# Substitutions in a minibinder against an Acinetobacter nitroreductase family protein

The target was a nitroreductase family protein from the Acinetobacter calcoaceticus/baumannii complex.

Target sequence: MFEFAHLSSRNLNYSDDPAYFNGLENESFEPIENSKIKEIDEKNASNYYYLNSDLDDISGEDILHGIIGRRSFQPFYKKEFNQNDIDSILWFSNQYARKRGTKIFESSDRDSVYDSAFSALHTYIVIYKDLLILDQVLSAGCYYYDLNKHALILIREGNYKKEVAKLAIGQKRAAGGLATIIIAADLEKYSTVYKHERSYRNLLINTAQLCQFYLVQATIKGFNTFITPAILDEEMADFLDLSDNIPLYIAAIG

Starting binder sequence: SIYDDLEDYVDDPEEMAAILTIIPLVEKIAKDDDQFNSFVDDVVDYAEDNGSLTRDDVIDILRRH

Structure prediction before any mutation:
Amino acid sequence: MFEFAHLSSRNLNYSDDPAYFNGLENESFEPIENSKIKEIDEKNASNYYYLNSDLDDISGEDILHGIIGRRSFQPFYKKEFNQNDIDSILWFSNQYARKRGTKIFESSDRDSVYDSAFSALHTYIVIYKDLLILDQVLSAGCYYYDLNKHALILIREGNYKKEVAKLAIGQKRAAGGLATIIIAADLEKYSTVYKHERSYRNLLINTAQLCQFYLVQATIKGFNTFITPAILDEEMADFLDLSDNIPLYIAAIG
Amino acid sequence: SIYDDLEDYVDDPEEMAAILTIIPLVEKIAKDDDQFNSFVDDVVDYAEDNGSLTRDDVIDILRRH
């Protein structure tokens, strides 16, 4: 299991590339129109689910609550997601991670590869109940989050609560909420960005940051959270249909 | 860098990740760069004076700002 005990590396090269972040934000989440819905249906019908991009900005009070309101080891009690909960948690966590999270590691030599570090991280979400997003019914299942399109792609339909608990080495809390977020990393891509032995430590740090942003955003929405790095690595990779990517963290929200 | 300034005072990697997440979120809510930099200076000064730093320490400093 990967450890975050050695946060001594300073060799991350980050570019604060406004074009990339503007591309995510300025790739305006196209309104779902009838013609675009038909195009998606024709290409890949049952797999692609656009999330709501018309989201209210997070207020300073909400951010403060997300920072100080987080609780460990509290029972999950939420019975359903409210409108825009998943959309907001996924969107704002990735915006803050990519735009602000890497400034902490910034040194004078780091600006050129900022975007590449977070582009090696992939978010999956396992949903345990059917839900409605933008008049689309999303069945219970495992989904990949396509950050560039702000959309979920169905990987595997079904209620996988028991499987997720097993994949988290028997930790029932890992599947005890309304959804489970799993972060996987492209280690090869990360190593091409950072030259050698420190790239692995930087990957672990960036993964932990993204996970913590998910916990903060879930807290803003009123959810309790649970986090664990304890994963059956090969079995989780099979569950997520990973080839060379490695699963690193699990976060449950409910 | 903020990481370099804090790394010797935080042993637990999950605690470090939480602190490194809080700081850029505070940058979002600060009135201006002066307020944010004052907050960061207070965090670093506390860590140096106390010899350690936790997320609760950072939150306490935030509440005073």

All structures and outcomes here were computer predictions, with nothing measured in the lab.

## A17G

A17, in the binder's second helix, rested against target A208. Replacing it with glycine gave a mutant that far outperformed the starting design in silico, and it became the parent sequence.

G17 only grazed target I205, A208 and Q209, and the binder shifted. Its I2 and Y3 left target I104, while its V10 backbone hydrogen-bonded to target R201, and its P13 and E14 met target L204 and Y249, respectively. Glycine usually costs helix stability, but removing a methyl group probably let this helix settle better against the target.

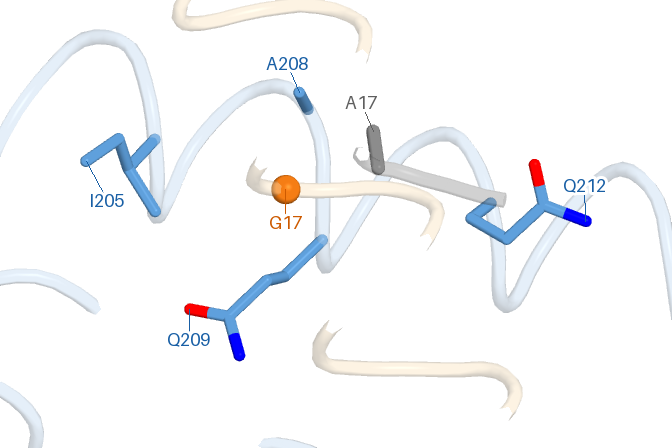
A17G is shown near target I205, A208, Q209 and Q212, with the old side chain in gray, the new residue in orange and target residues in blue. Here and below, any dashes link polar atoms that lie close in one sampled model; the description keeps to bonds found in a majority of the models.

## M16L

Binder M16, also in helix 2, lay against target I205. With leucine there, the mutant was predicted to bind worse, so methionine stayed.

L16 still touched target I205, and binder E7 came near the like-charged target D16. That repulsion may have contributed, or branched leucine may have fitted less easily than flexible methionine.

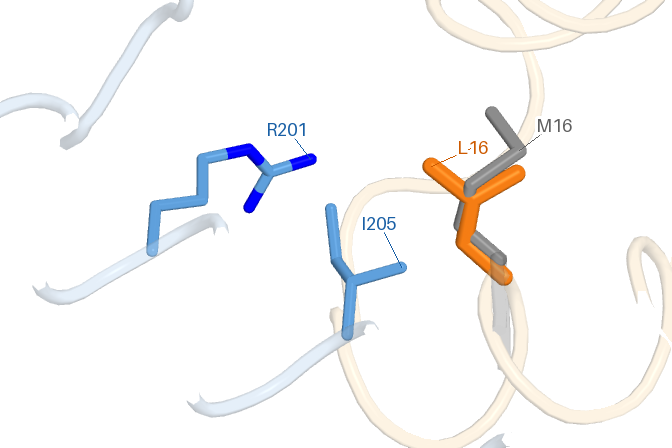
M16L is shown beside target R201 and I205.

## G17A/I22T/R63M

This mutant restored alanine at binder position 17 and replaced I22, which touched target I67 and Q212. It also replaced R63 in helix 4, which hydrogen-bonded to the backbone of target I68. It underperformed the parent sequence in silico by a wide margin.

In a shifted pose, A17 pressed on target A208 and Q209, T22 only brushed target I67, and M63 touched target I68 without the hydrogen bond. Alanine was a likely liability given the first mutant, though the other substitutions could have added to the loss.

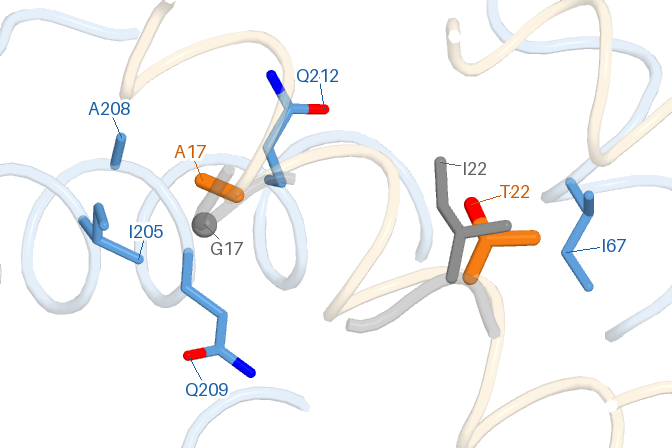
G17A and I22T are shown with target I67, A208, Q209 and Q212.

## D12Q/L20M/L62F

Binder D12 sat in a loop with no lasting target contact, L20 in helix 2 touched target Q209, and L62 in helix 4 lay against target L64, I67 and I68. Predicted binding was much worse after the three substitutions.

Q12 remained free, and M20 and F62 kept their predecessors' partners. However, the binder moved, losing contacts that included the hydrogen bond from its R55 to target Q212. The bulkier phenylalanine may have displaced helix 4, but it was not tested alone.

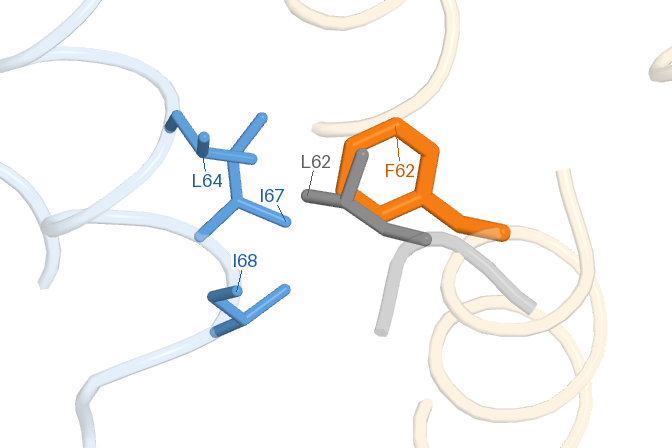
L62F is shown against target L64, I67 and I68.

## Y3F/A18E/L62I

Y3, in the binder's first helix, skimmed target Y114, R201 and I205. Binder A18 touched target Q212, and binder L62 covered the hydrophobic patch around target I67. The mutant fell far short of the parent sequence in silico.

Some new contacts looked attractive: F3 met target I205, and E18 formed a salt bridge with target R70 and a hydrogen bond with target Q212. I62, however, scarcely reached target L64 and I67. Looser packing, or the cost of fitting a large charged residue at position 18, may have outweighed those additions.

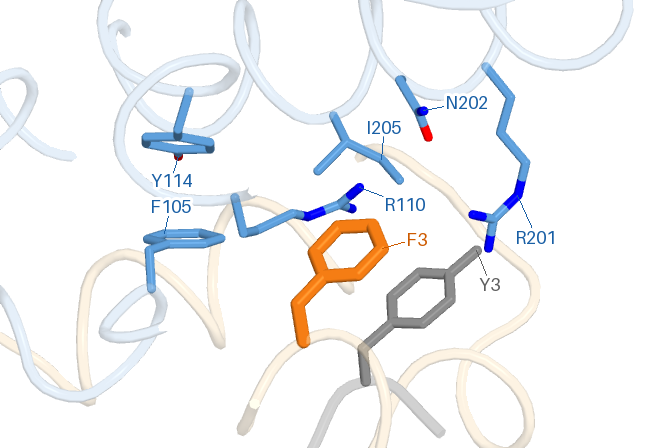
Y3F is shown among target F105, Y114, R201, N202 and I205.

## E14I/G17A/I59V

Binder E14 in helix 2 hydrogen-bonded to target Y249, G17 lay near target A208, and I59 in helix 4 touched target I68. Changing all three was predicted to make binding much worse.

I14 made nonpolar contact with target P229 and Y249, and V59 still reached target I68. A17 again pressed on target A208 and Q209 in a shifted pose, and binder T21 lost its hydrogen bond to the backbone of target Q209. This suggested that the restored methyl group wedged the helix out of position.

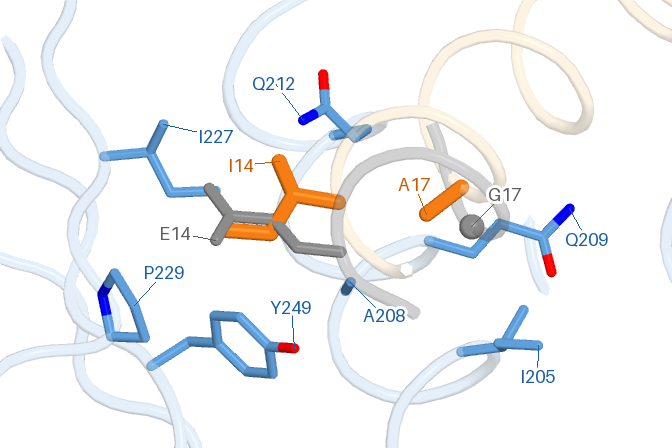
E14I and G17A are shown with target A208, Q209, P229 and Y249.

## D8R/E14D/I29V

Binder D8 in helix 1 had no stable partner, E14 leaned on and hydrogen-bonded to target Y249, and I29 in helix 2 touched target G60, I63 and L64. This mutant heavily underperformed in silico and was dropped.

R8 found no partner, and V29 kept the same neighbors. D14 retained the hydrogen bond but no longer lay against target Y249, and the pose moved. Shorter side chains at both ends of helix 2 may have loosened its fit, although the charge reversal at position 8 could not be excluded.

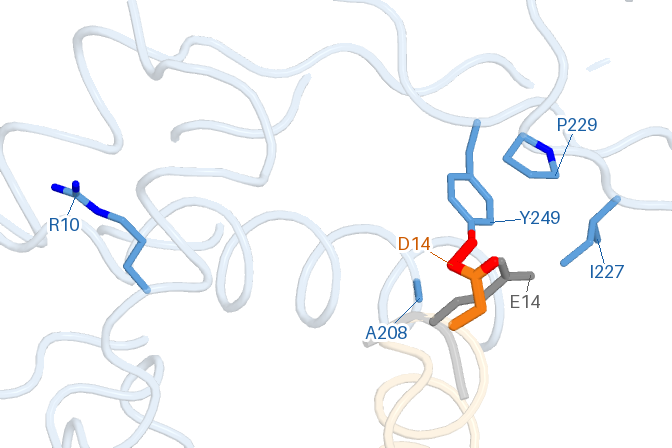
E14D is shown near target I227, P229 and Y249.

## P13D

P13, at the start of the binder's second helix, sat against target L204. Aspartate in its place was predicted to bind far worse.

D13 gained a salt bridge with target R201 and touched target L204 and I205 as the binder shifted. The salt bridge probably did not repay the cost of placing a charge against hydrophobic residues and giving up proline's rigid backbone.

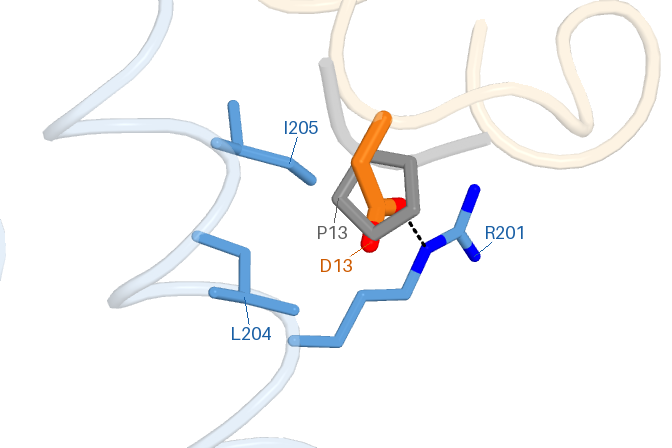
P13D is shown with target R201, L204 and I205.

## D12G/G17D/T21L

In the parent sequence, D12 had no steady partner and G17 faced target I205, A208 and Q209. Binder T21, midway along helix 2, hydrogen-bonded to the backbone of target Q209 and touched target Q212 and F213. In silico, the mutant underperformed severely.

It could not be placed reliably on the target, so its contacts were unknown. Plausibly, aspartate crowded the tight space at position 17, while leucine added bulk and removed threonine's hydroxyl group.

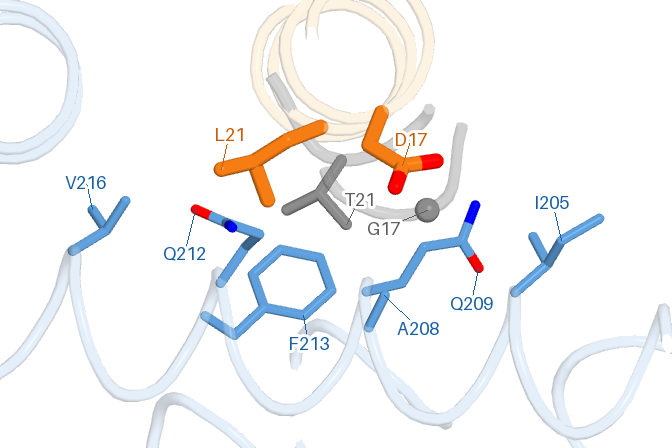
T21L and G17D are shown with target A208, Q209, Q212 and F213.

## G17A/T21L/P24D

Binder G17 and T21, both next to target Q209, were replaced along with P24, a helix 2 residue with no persistent target contact. The result was predicted to bind much worse than the parent sequence.

Again, no dependable binding arrangement emerged. This mutant and the previous one shared T21L and a side chain at position 17, which cast suspicion on those changes without separating them.

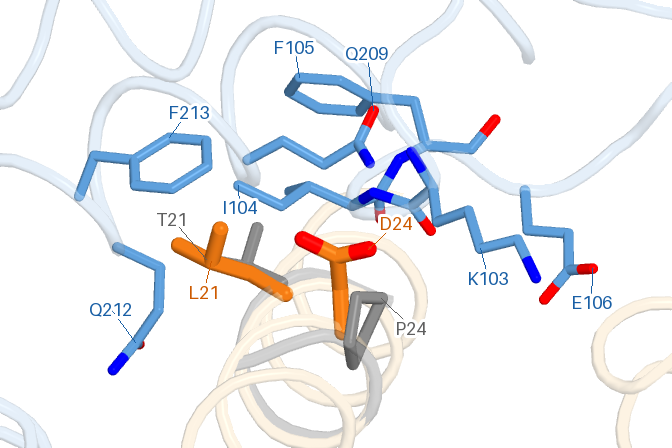
T21L and P24D are shown near target I104, F105, Q209, Q212 and F213, with the mutant overlaid on the parent's pose.

## L25F

Binder L25 in helix 2 nestled among target I63, F213 and V216. Phenylalanine there greatly underperformed leucine in silico.

The binder's placement became uncertain, leaving no contacts to interpret. Since this was the only substitution, the likely explanation was a hydrophobic pocket that accommodated leucine but not a larger, rigid ring.

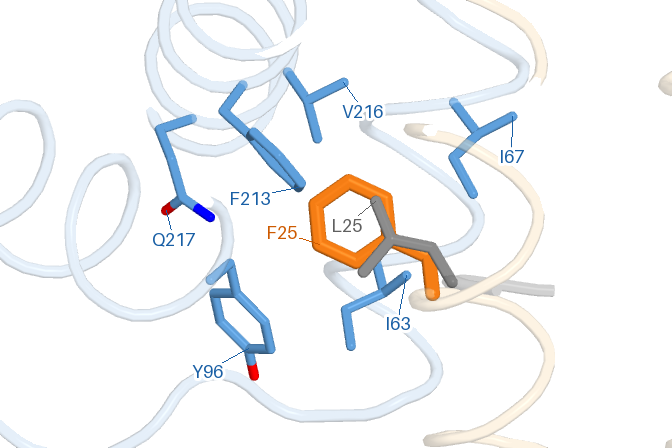
L25F is shown among target I63, I67, Y96, F213 and V216.

## D11S/E14I/P24Y

Binder loop residue D11 hydrogen-bonded through its backbone to target R201, E14 contacted target Y249, and P24 had no regular partner. Predicted binding was essentially unchanged, and the parent sequence was retained.

S11 kept the backbone hydrogen bond, which needed no particular side chain. I14 touched target A208, P229 and Y249, and Y24 reached target F213, while binder L20 left target Q209. The substitutions may each have been neutral, or their effects may have cancelled.

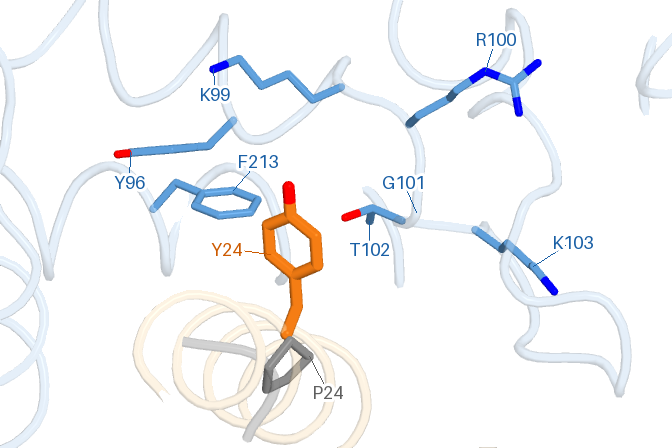
P24Y is shown near target Y96, R100, T102 and F213.

## A18T

Binder A18 in helix 2 rested on target Q212. The threonine mutant was predicted to bind worse and was not kept.

T18 still touched target Q212, but the pose changed. Binder R55 traded its hydrogen bond to target Q212 for one to the backbone of target I67, and binder I59 and L62 lost contact with target I68 and I67, respectively. Together with the earlier mutant containing A18E, this suggested that position 18 had little spare room.

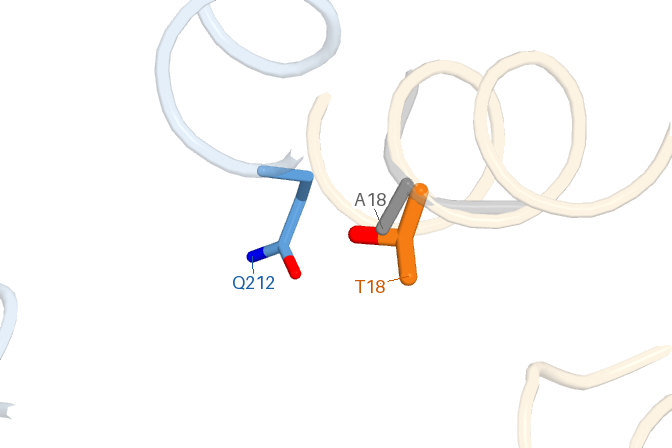
A18T is shown beside target Q212.

## Y3K/E14I/I59V

Binder Y3 lightly touched target Y114, R201 and I205, E14 hydrogen-bonded to target Y249, and I59 lay against target I68. This combination outperformed the parent sequence in silico and replaced it, so all three substitutions joined A17G.

K3 hydrogen-bonded to target N202, despite lying near the like-charged target R198, and binder E7 gained a salt bridge with target R201. I14 settled against target I227, P229 and Y249, a patch suited to a nonpolar side chain, while V59 maintained contact with target I68.

E14I/I59V had fared far worse alongside G17A, which again suggested that alanine was harmful. Because Y3K was also new here, no single substitution could be credited with the gain.

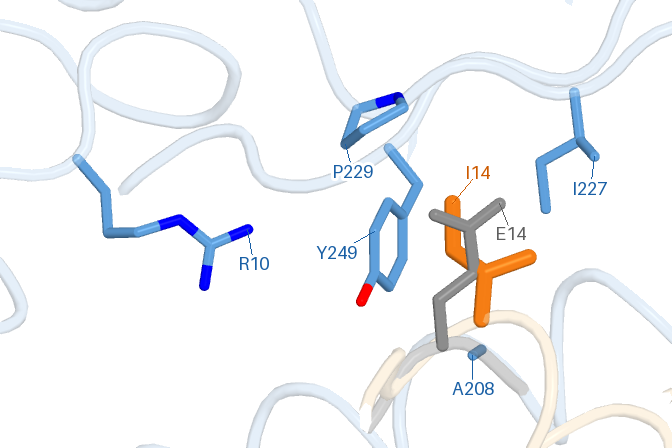
E14I is shown with target A208, I227, P229 and Y249.

## P24Y

In the new parent sequence, P24 touched target I104. Tyrosine, introduced alone this time, was predicted to bind far worse, and the mutant was discarded.

No trustworthy pose was available to explain the loss. The same substitution had been tolerated alongside D11S/E14I on the earlier parent, so its effect apparently depended on the surrounding sequence.

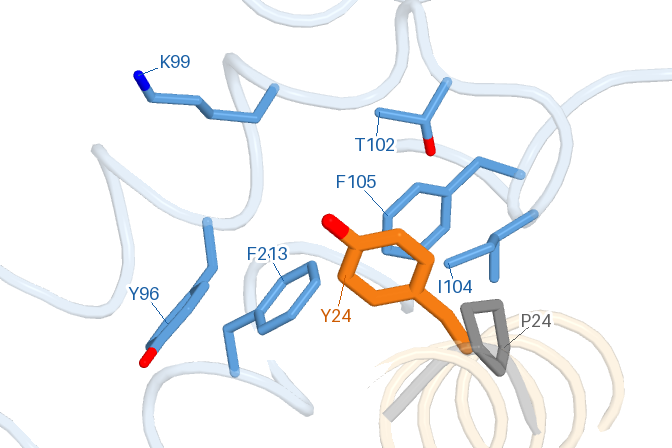
P24Y is shown near target Y96, I104, F105 and F213, with the mutant overlaid on the parent's pose.

## I22T/P24Y/K31E

Binder I22 touched target I67, P24 touched target I104, and K31 sat in a loop without a consistent target contact. The mutant outperformed the parent sequence in silico, and all three substitutions were carried forward.

Y24 lay against target I104 and F105, suitable neighbors for an aromatic ring. T22 only skimmed target I67 and Q212, E31 remained free, and binder R63 lost its hydrogen bond to the backbone of target I68.

Since P24Y alone had done so poorly on the same parent, I22T, K31E or both accounted for the turnaround. A smaller residue at position 22 may have given the helix freedom to seat the tyrosine, but the contacts did not settle this.

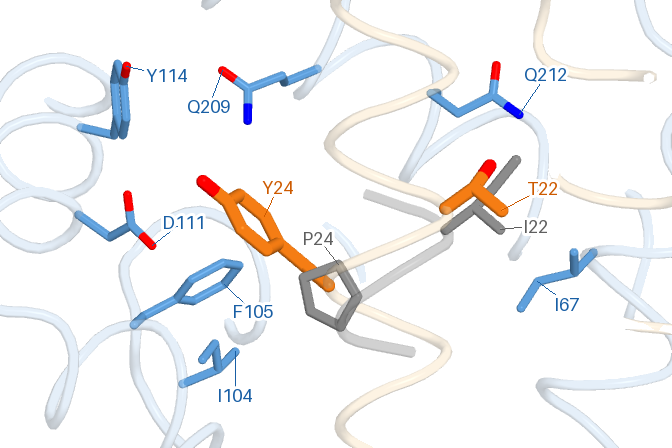
P24Y and I22T are shown with target I67, I104, F105 and Q212.

## The final design: Y3K/E14I/A17G/I22T/P24Y/K31E/I59V

This last mutant was the best overall. It had a confidently modelled interface and was predicted to bind far better than the starting design.

Final binder sequence: SIKDDLEDYVDDPIEMGAILTTIYLVEKIAEDDDQFNSFVDDVVDYAEDNGSLTRDDVVDILRRH

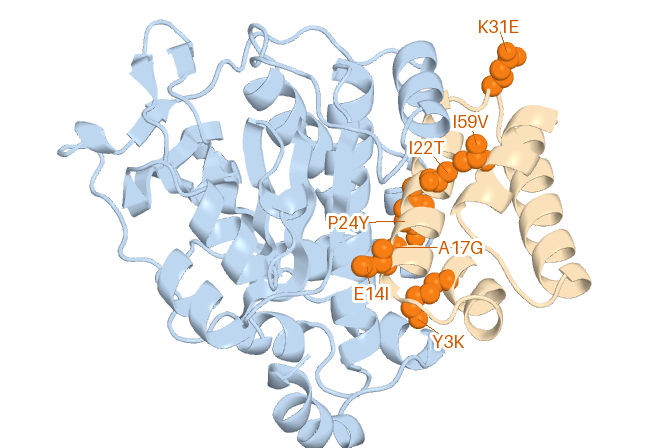
The final complex is shown with the target in pale blue, the binder in pale orange and the side chains that differ from the start as orange spheres.

## What the predictions favored

Helix 2 of the binder carried most of the interface. The predictions favored very small residues where it crossed target A208, Q209 and Q212: glycine at position 17, the clearest single gain, and alanine at 18. Beside them, the best designs retained T21 and its hydrogen bond to the backbone of target Q209.

On either side, they favored well-fitted nonpolar side chains. Binder P13 and M16 covered target L204 and I205, L25 filled the pocket around target I63, F213 and V216, and I29 met target G60, I63 and L64. Isoleucine at 14 and tyrosine at 24 reached further hydrophobic patches, but gained only as parts of combinations. Outside helix 2, binder K3, E7 and the backbone at positions 10 and 11 made polar contacts with target R201 and N202, while aliphatic binder residues 59 and 62 covered target I68 and L64.

The predictions argued against enlarging binder positions 17 or 18, and against aspartate at 13, leucine at 16, phenylalanine at 25 or tyrosine at 24 without accompanying changes. Mutants that replaced T21 or L62 also did poorly, though always alongside other substitutions. Overall, close shape fit appeared to matter more for predicted binding than an extra salt bridge.